The target is a helix-turn-helix domain-containing protein.

Target sequence: MKLELIQAKRMYADNKSIDEIASALNKSKGTVYRWIKDNKEEFEEARKLKEITSDDMGEILDEAHKKMLLKIVENPEMLGNPKVADALVKIANVLEKMDKRREQEKKEKQHAEEEERGVLIVDDIKEEEKAT

Starting antibody Fv, numbered sequentially along each chain: VH: QVQLVQSGAEVKKPGASVKVSCKASGYTFTEYYIHWVRQAPGQGLEWMGYIDPKNGKTKYAQNFQDRVTMTRDTSISTAYMELSRLRSDDTAVYYCAREDPYGSDVPGLDYWGQGTTVTVSS VL: DIVMSQSPSSLSASVGDRVTITCKSSQSDDDDDDGDIFVAWYQQKPGKSPKLLIYWTDELLSGVPDRFSGSGSGTDFTLTISSLQPEDFATYYCQQDYNSITFGQGTKLEIK

Predicted starting complex, target first:
């Protein structure tokens, strides 16, 4: 896959517009449309994967962890396998780290938003200037 | 069911302004551009510009740049097109239409409003 | 800016005829080989809003009859109706979106 096509797919997954992708890569909109048309499944899969948030990933991991624990309850001999035991601990640690990271990100976002209240970013002002 | 409903017909005198509304329903208003296209009697389609409802950014056709203003109110899913310093040759049907700018849906103007007739006469 | 020139400007045909409408773009000055122009085709009946038929030059919108087809590349594009039906009498527009939107001047299809 060409480097430019990989970059286009990344931007597409980040919900960039066709105009933004074309401009960033110094390509026409027609070129970007051709890439999407010819690679539609890959582009849509990339966008779906990017829509999974940290919370969604945590829910997926928690569900998998619960299912593994249920199998172990039904067959405790699985705990004799070090790989199974290690996987349980690693998943639990990942879930804990994800919880801690999300709490820290919420705190940082609140702090940044409180500081930005004095900085006016007004699309309506830019829109009015363009209209005159 | 996607729908774009426009405001009613307008009769204006030369030199006045007109503001046409386009209310969207059946989809997420901020995820689609709203284009404005006009059609003079017996004539073809003429693109006027678009607005991105998410951030209010606009792009205008060059021959309308100095007279057109496109705005939106996301709280009521409504786009507006205002044309100032009207002339008799601005008599036309004015359409709004939506476009997916992100390439996830059909490219092109897939849903159109019913049109708003603007008549400019002395 | 890209100009879209449609031909013919008007056309008379009978039910069952095969109809071809062409659209030519002015030369793009973009140096990207892969930057073909894609067109859309619209149908408009008197007193009605335009209706999208074809996008990306040759893709039929869901619900559009398969007697409609689009083709073309580079600067030359066609809309074909393989067997004209009574409901197909309308004006047809091509449209490009290379950098900004431009419509062709339209082709009026009338019953003979």
């Amino acid at each position: 896959m060409k480097l430019e096509l990989i970059q286009a797919k990344r931007m597409y997954a980040d919900n960039k517009s066709i105009d933004e992708i074309a401009s960033a890569l110094n390509k026409s909109k027609g070129t970007v449309y051709r890439w999407i048309k010819d690679n539609k499944e890959e582009f849509e899969e990339a966008r779906k994967l990017k829509e999974i948030t940290s919370d969604d990933m945590g829910e997926i991991l928690d569900e998998a962890h619960k299912k593994m624990l249920l199998k172990i309850v039904e067959n405790p001999e699985m705990l004799g396998n070090p790989k199974v035991a290690d996987a349980l601990v690693k998943i639990a640690n990942v879930l804990e780290k994800m919880d801690k990271r999300r709490e820290q990100e919420k705190k940082e976002k609140q702090h940044a938003e409180e500081e930005e209240r004095g900085v006016l970013i007004v699309d309506d002002i830019k829109e009015e200037e363009k209209a005159t | 069911q996607v729908q774009l409903v426009q405001s009613g017909a307008e009769v204006k005198k030369p030199g006045a302004s007109v503001k046409v509304s386009c209310k969207a329903s059946g989809y997420t208003f901020t995820e689609y551009y709203i284009h404005w296209v006009r059609q003079a009697p017996g004539q073809g389609l003429e693109w006027m510009g678009y607005i991105d409802p998410k951030n209010g950014k606009t792009k205008y056709a060059q021959n309308f740049q100095d007279r057109v203003t496109m705005t939106r109110d996301t709280s009521i899913s409504t786009a507006y097109m205002e044309l100032s310093r009207l002339r008799s040759d601005d008599t036309a049907v004015y359409y709004c239409a939506r476009e997916d700018p992100y390439g996830s849906d059909v490219p092109g103007l897939d849903y159109w409003g019913q049109g708003t007739t603007v008549t400019v006469s002395s | 800016d890209i100009v879209m020139s449609q031909s013919p400007s008007s056309l008379s045909a009978s039910v069952g005829d095969r109809v071809t409408i062409t659209c030519k773009s002015s030369q793009s000055d973009d140096d990207d080989d892969d930057g073909d122009i894609f067109v859309a085709w619209y149908q408009q009946k008197p007193g009605k809003s335009p209706k999208l038929l074809i996008y990306w030059t040759d893709e039929l919108l869901s619900g559009v009859p398969d007697r409609f087809s689009g083709s073309g590349s580079g600067t030359d594009f066609t809309l074909t109706i393989s067997s004209l039906q009574p409901e197909d009498f309308a004006t047809y527009y091509c449209q490009q979106d290379y950098n900004s939107i431009t419509f062709g001047q339209g082709t009026k299809l009338e019953i003979k």

All structures and binding effects described here are computed predictions, not laboratory measurements.

Round 1 combines VH p.Gly103Leu in CDR-H3 with VL p.Asp34Glu and p.Gly35Asp in CDR-L1, and predicted affinity increases. VH Gly103 offers only a backbone hydrogen bond to target Tyr12, whereas leucine lies against target Ile18, Tyr33 and Ile36. VL position 34 loses its backbone hydrogen bond to target Arg34, which the new VL Asp35 just grazes, and the pose shifts. Covering a hydrophobic patch with leucine is a plausible gain, but no swap is tested alone. All three enter the baseline.

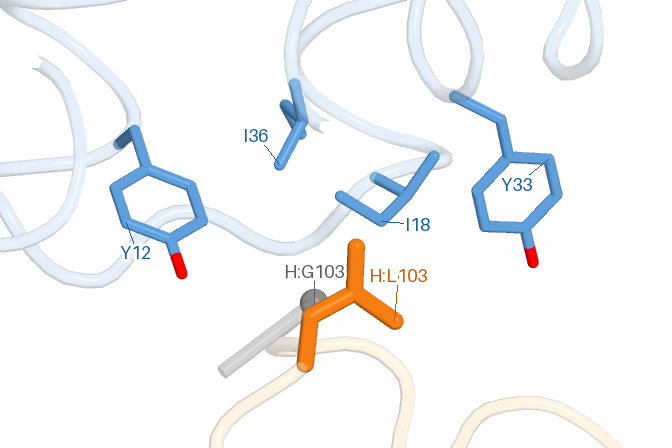
VH p.Gly103Leu, with the old residue in gray, the new side chain in orange and target Tyr12, Ile18, Tyr33 and Ile36 in blue. Each close-up shows one of several predicted models, with close polar atoms joined by dashes; the description keeps to bonds found in a majority of the models.

In round 2, VL p.Phe38Met in CDR-L1 is predicted to be beneficial. Both side chains rest against target Tyr33, Arg34 and Lys37, but the binder settles differently. VL Trp56 gains a backbone hydrogen bond to target Lys37 and VL Asn99 bonds to the backbone of target Lys29, while the losses include the salt bridge from VL Asp36 to target Arg34. Flexible methionine may fit this helical surface more easily than a rigid ring. It is carried forward.

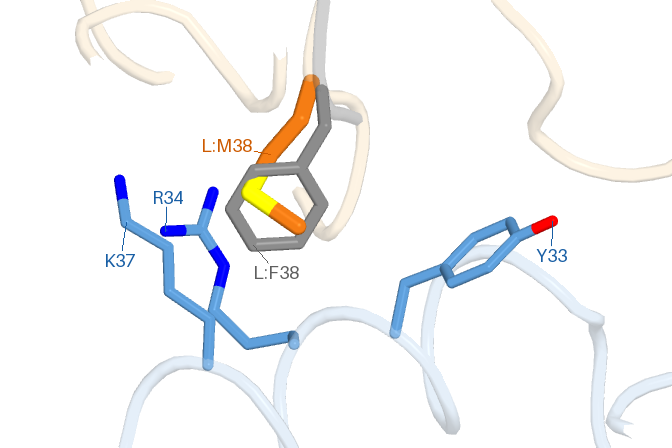
VL p.Phe38Met beside target Tyr33, Arg34 and Lys37, with the old binder overlaid on the new pose.

Round 3 pairs VH p.Ser104Arg in CDR-H3 with VL p.Asp30Ser in CDR-L1, and predicted affinity is essentially unchanged. VH Ser104 only brushes target Arg47, and arginine puts a second positive charge near it. VL position 30 has no lasting contact either way. Any repulsion seems to be tolerated or offset, and the baseline stands.

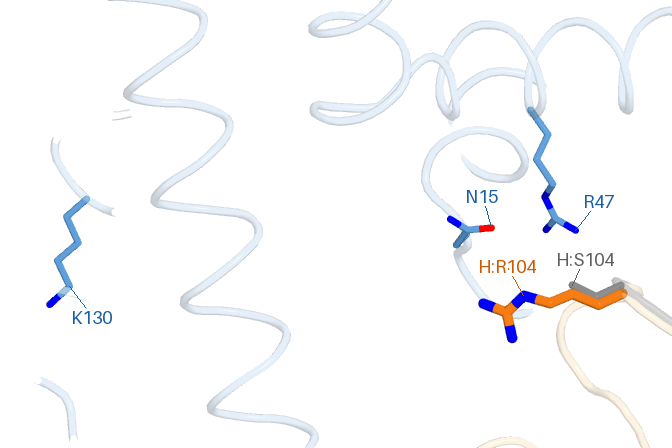
VH p.Ser104Arg with target Asn15, Arg47 and Lys130.

With VH p.Glu99Phe and p.Gly108Ala, both in CDR-H3, the modelled interface improves in round 4. The hydrogen bond from VH Glu99 to target Tyr33 gives way to phenylalanine packing against that tyrosine, while VH position 108 still makes no stable contact. In the adjusted pose, VH Tyr102 meets target Asn15 and VL Asp36 meets target Gly30. An aromatic neighbour may suit target Tyr33 better than a carboxylate, although alanine could also help by stiffening the loop. Both swaps join the baseline.

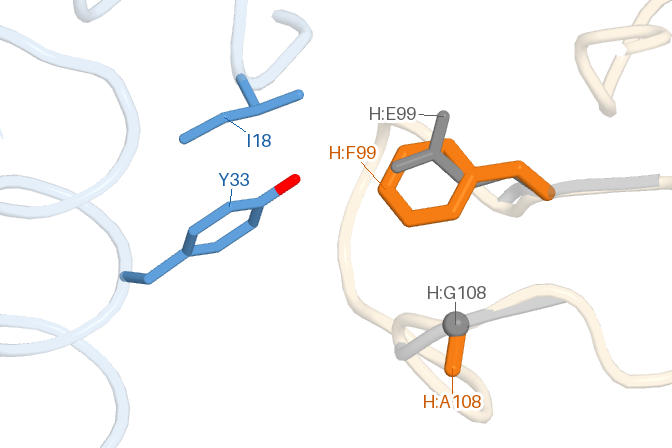
VH p.Glu99Phe and p.Gly108Ala with target Ile18 and Tyr33, the old binder superposed on the new pose.

Round 5 tries VH p.Phe99Leu alone, and predicted affinity decreases. Leucine scarcely reaches target Tyr33, against which phenylalanine packs, and the pose moves. Hydrophobicity alone thus appears insufficient here, with the ring's reach and flat face probably mattering too. The baseline keeps VH Phe99.

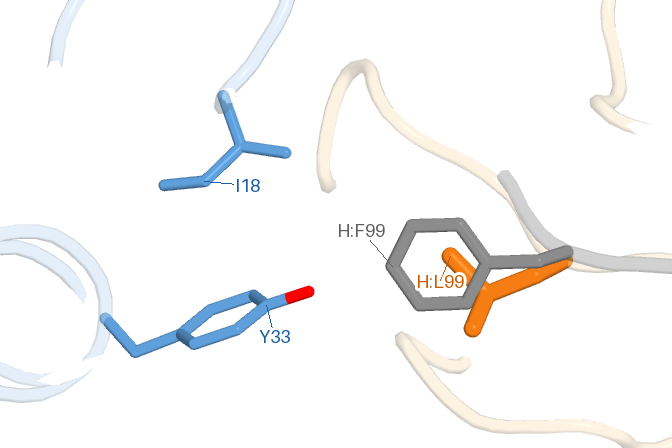
VH p.Phe99Leu with target Ile18 and Tyr33.

In round 6, VH p.Phe99Glu comes with VL p.Ile101Tyr in CDR-L3, and the modelled interface deteriorates sharply. Glutamate only skims target Tyr33, without recovering its earlier hydrogen bond. VL Tyr101 adds a hydrogen bond to target Lys29 where isoleucine has no steady partner, but the binder shifts and VH Tyr50 loses its bond to target Asp19. Removing the ring probably contributes, as in round 5, though the VL swap may share the cost. Neither is kept.

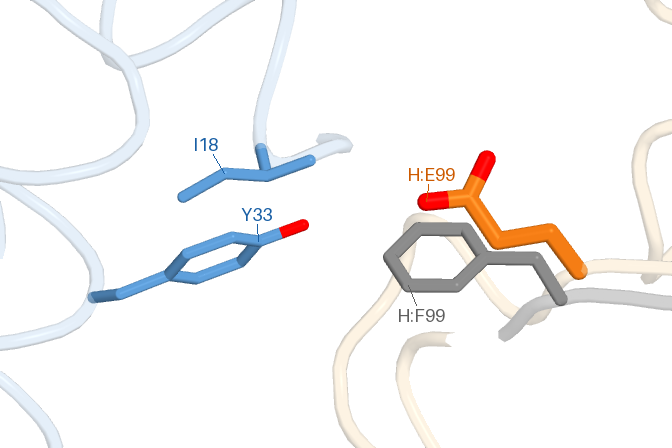
VH p.Phe99Glu with target Ile18 and Tyr33.

Round 7 introduces VH p.Tyr102Val in CDR-H3 and VL p.Tyr98Phe in CDR-L3, a pair predicted to be deleterious. VH Tyr102 spans target loop residues Asn15, Lys16 and Ser17, of which the shorter valine reaches only Asn15. Without its hydroxyl, VL position 98 loses a hydrogen bond to target Ser28, and its packing against target Gly30 goes too. Both positions keep their backbone hydrogen bonds, suggesting that one or both tyrosine side chains matter. The baseline is unchanged.

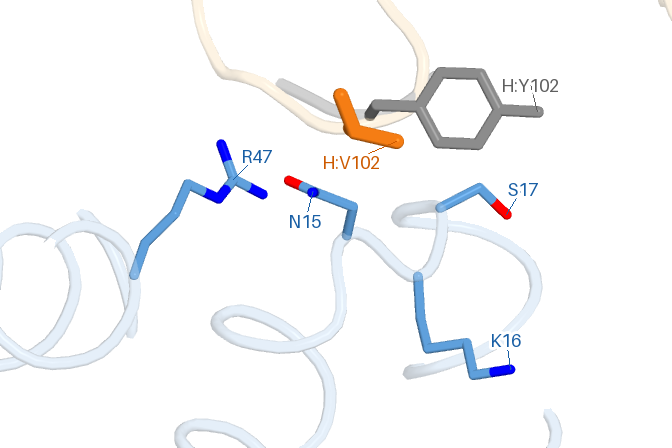
VH p.Tyr102Val with target Asn15, Lys16, Ser17 and Arg47.

Round 8 applies VL p.Met38Phe, and predicted affinity decreases. The ring touches target Tyr33, Arg34 and Lys37 just as methionine does, but in the altered pose VH Phe99 leaves target Tyr33 and VL Trp56 loses its backbone hydrogen bond to target Lys37. That bond appears with methionine in round 2, so this position seems to act through how it seats its neighbours. Methionine stays.

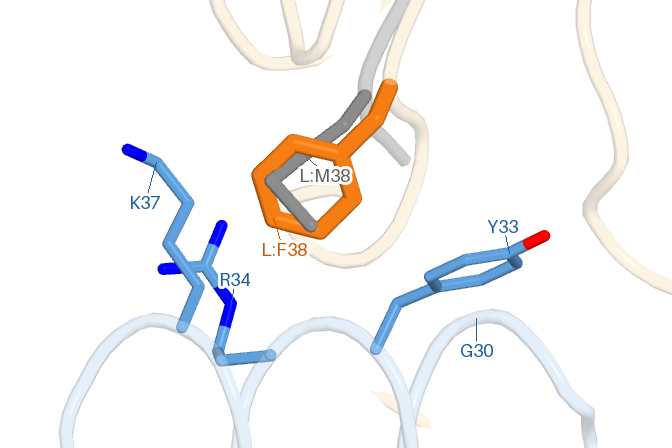
VL p.Met38Phe with target Gly30, Tyr33, Arg34 and Lys37.

With VH p.Tyr33Arg in CDR-H1, the swap of round 9, the modelled interface deteriorates. VH Tyr33 both packs against and hydrogen-bonds to target Asp19. Arginine forms a salt bridge instead, but VH Tyr50 loses its bond to the same aspartate, and VL hydrogen bonds to target Arg34 and Lys29 disappear. The charge pair apparently cannot repay the disrupted network, and the swap is dropped.

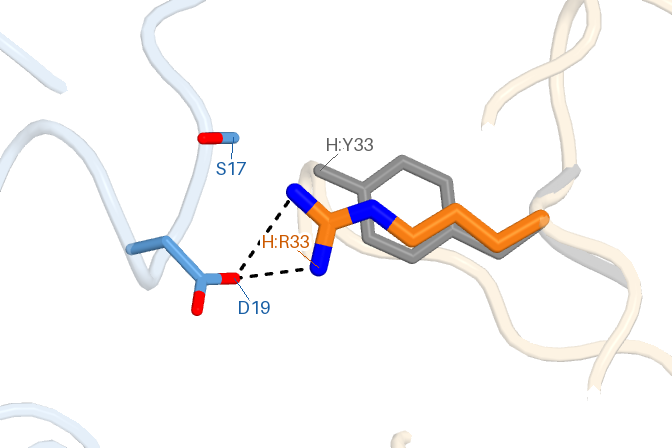
VH p.Tyr33Arg with target Ser17 and Asp19, the old binder overlaid on the new pose.

Round 10 brings VH p.Thr30Gln in CDR-H1 together with VL p.Asp33Ile in CDR-L1, and is predicted to be neutral. Neither residue at VH position 30 engages the target consistently. Isoleucine removes the hydrogen bond from VL Asp33 to target Thr31, while VL Glu59 goes from packing against target Lys37 to forming a salt bridge with it. The lost bond may be minor or compensated. The baseline remains as it is.

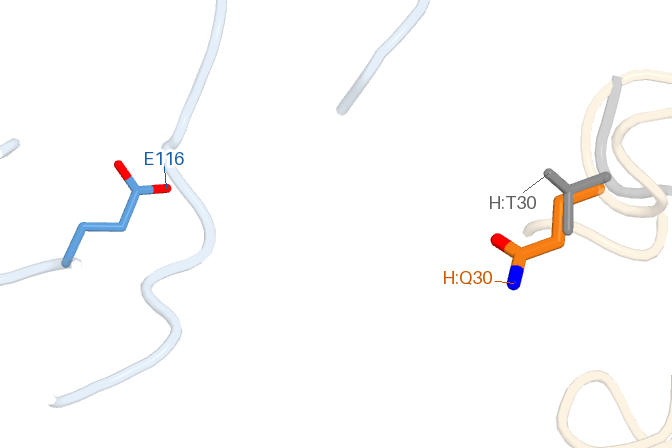
VH p.Thr30Gln with target Glu116.

In round 11, VH p.Leu103Asn accompanies VL p.Asp35Gly and p.Met38Phe, and predicted affinity decreases. Asparagine adds a hydrogen bond to target Tyr12 but gives up leucine's packing against target Ile18 and Tyr33. The backbone hydrogen bond at VL position 35 moves from target Arg34 to Thr31. VL Phe38 keeps methionine's partners, yet VH Phe99 again parts from target Tyr33. Since VL Phe38 is unfavorable by itself, any cost of the other swaps is uncertain. None is retained.

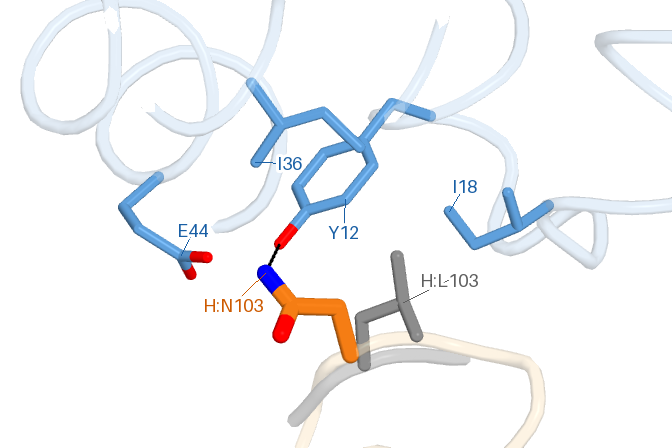
VH p.Leu103Asn with target Tyr12, Ile18, Ile36 and Glu44, the old binder superposed on the new pose.

Round 12 makes VL p.Asp29Ile and p.Glu34Asp in CDR-L1 plus VL p.Glu59Lys in CDR-L2, and the set is predicted to be strongly deleterious. VL position 29 has no stable contact before or after, and VL Asp34 gains only a glancing one with target Arg34. VL Glu59 lies against target Lys37, so lysine there brings like charges together. Repulsion is a likely, though unisolated, cause of the shifted pose, which also costs VH contacts with target Asp19 and Tyr33. The baseline holds.

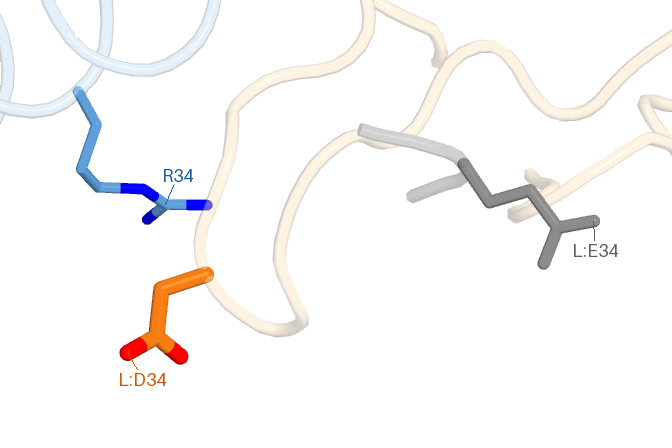
VL p.Glu34Asp with target Arg34, the old binder overlaid on the new pose.

When round 13 couples VH p.Tyr33Arg with VL p.Asp97Thr in CDR-L3, predicted affinity decreases steeply. Arginine again trades tyrosine's contacts with target Asp19 for a salt bridge. VL Asp97 pairs with the charge of target Lys29 and both hydrogen-bonds to and packs against target Tyr33, and threonine preserves none of this. The larger drop than in round 9 points to an important role for the aspartate. Both swaps are discarded.

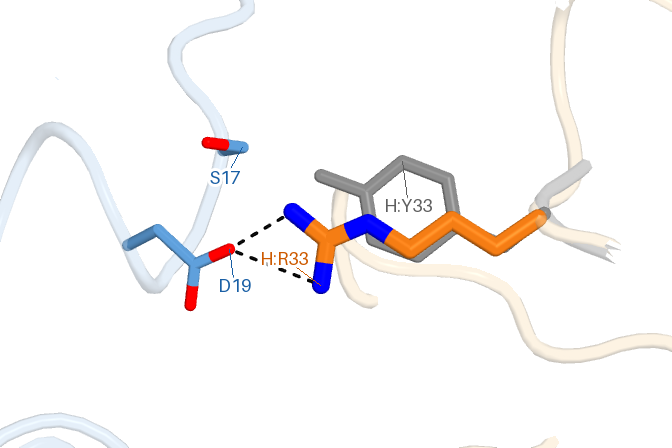
VH p.Tyr33Arg beside target Ser17 and Asp19, with the old binder superposed on the new pose.

Round 14 combines VH p.Tyr102Met with VL p.Met38Phe, and the modelled interface deteriorates severely. In the baseline, VH Tyr102 covers target Asn15 to Ser17, and VL Met38 sits against target Tyr33, Arg34 and Lys37. The variant cannot be placed reliably on the target, so there are no new contacts to explain the result. Neither swap is adopted.

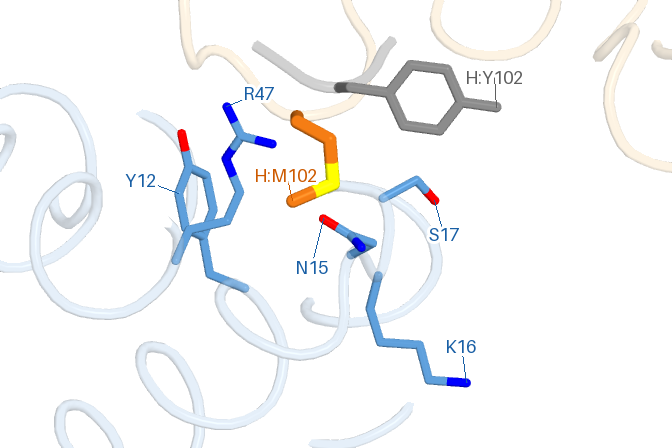
VH p.Tyr102Met with target Tyr12, Asn15, Lys16, Ser17 and Arg47.

The best design overall is the baseline from round 4, carrying VH p.Glu99Phe, p.Gly103Leu and p.Gly108Ala with VL p.Asp34Glu, p.Gly35Asp and p.Phe38Met. Its interface is confidently modelled, and its predicted affinity is far above that of the start.

Final sequence: VH: QVQLVQSGAEVKKPGASVKVSCKASGYTFTEYYIHWVRQAPGQGLEWMGYIDPKNGKTKYAQNFQDRVTMTRDTSISTAYMELSRLRSDDTAVYYCARFDPYLSDVPALDYWGQGTTVTVSS VL: DIVMSQSPSSLSASVGDRVTITCKSSQSDDDDDEDDIMVAWYQQKPGKSPKLLIYWTDELLSGVPDRFSGSGSGTDFTLTISSLQPEDFATYYCQQDYNSITFGQGTKLEIK

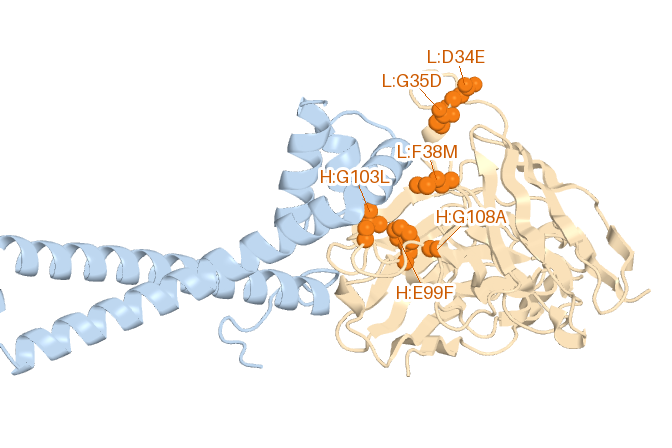
The whole final complex, with the target in pale blue, the binder in pale orange and side chains that differ from the start as orange spheres.

Against this target, the predictions favor surrounding target Tyr33 with nonpolar side chains of particular shapes: an aromatic ring at VH 99, flexible methionine at VL 38 and, less certainly, leucine at VH 103. They favor acidic residues facing the target's lysines, with VL Asp97 at Lys29 and VL Asp58 and Glu59 at Lys37, where VL Trp56 also packs. Tyrosines suit the polar parts of the site, with VH Tyr33 and Tyr50 at target Asp19, VH Tyr102 along target Asn15 to Ser17, and VL Tyr98 at target Ser28. Support for VH Tyr50, VL Trp56 and VL Asp58 comes from contacts alone.

Single swaps argue against leucine at VH 99, phenylalanine at VL 38 and arginine at VH 33, despite the last one's salt bridge. From combined swaps, the predictions also disfavor a positive charge at VL 59, loss of the carboxylate at VL 97, and replacement of the tyrosines at VH 102 and VL 98.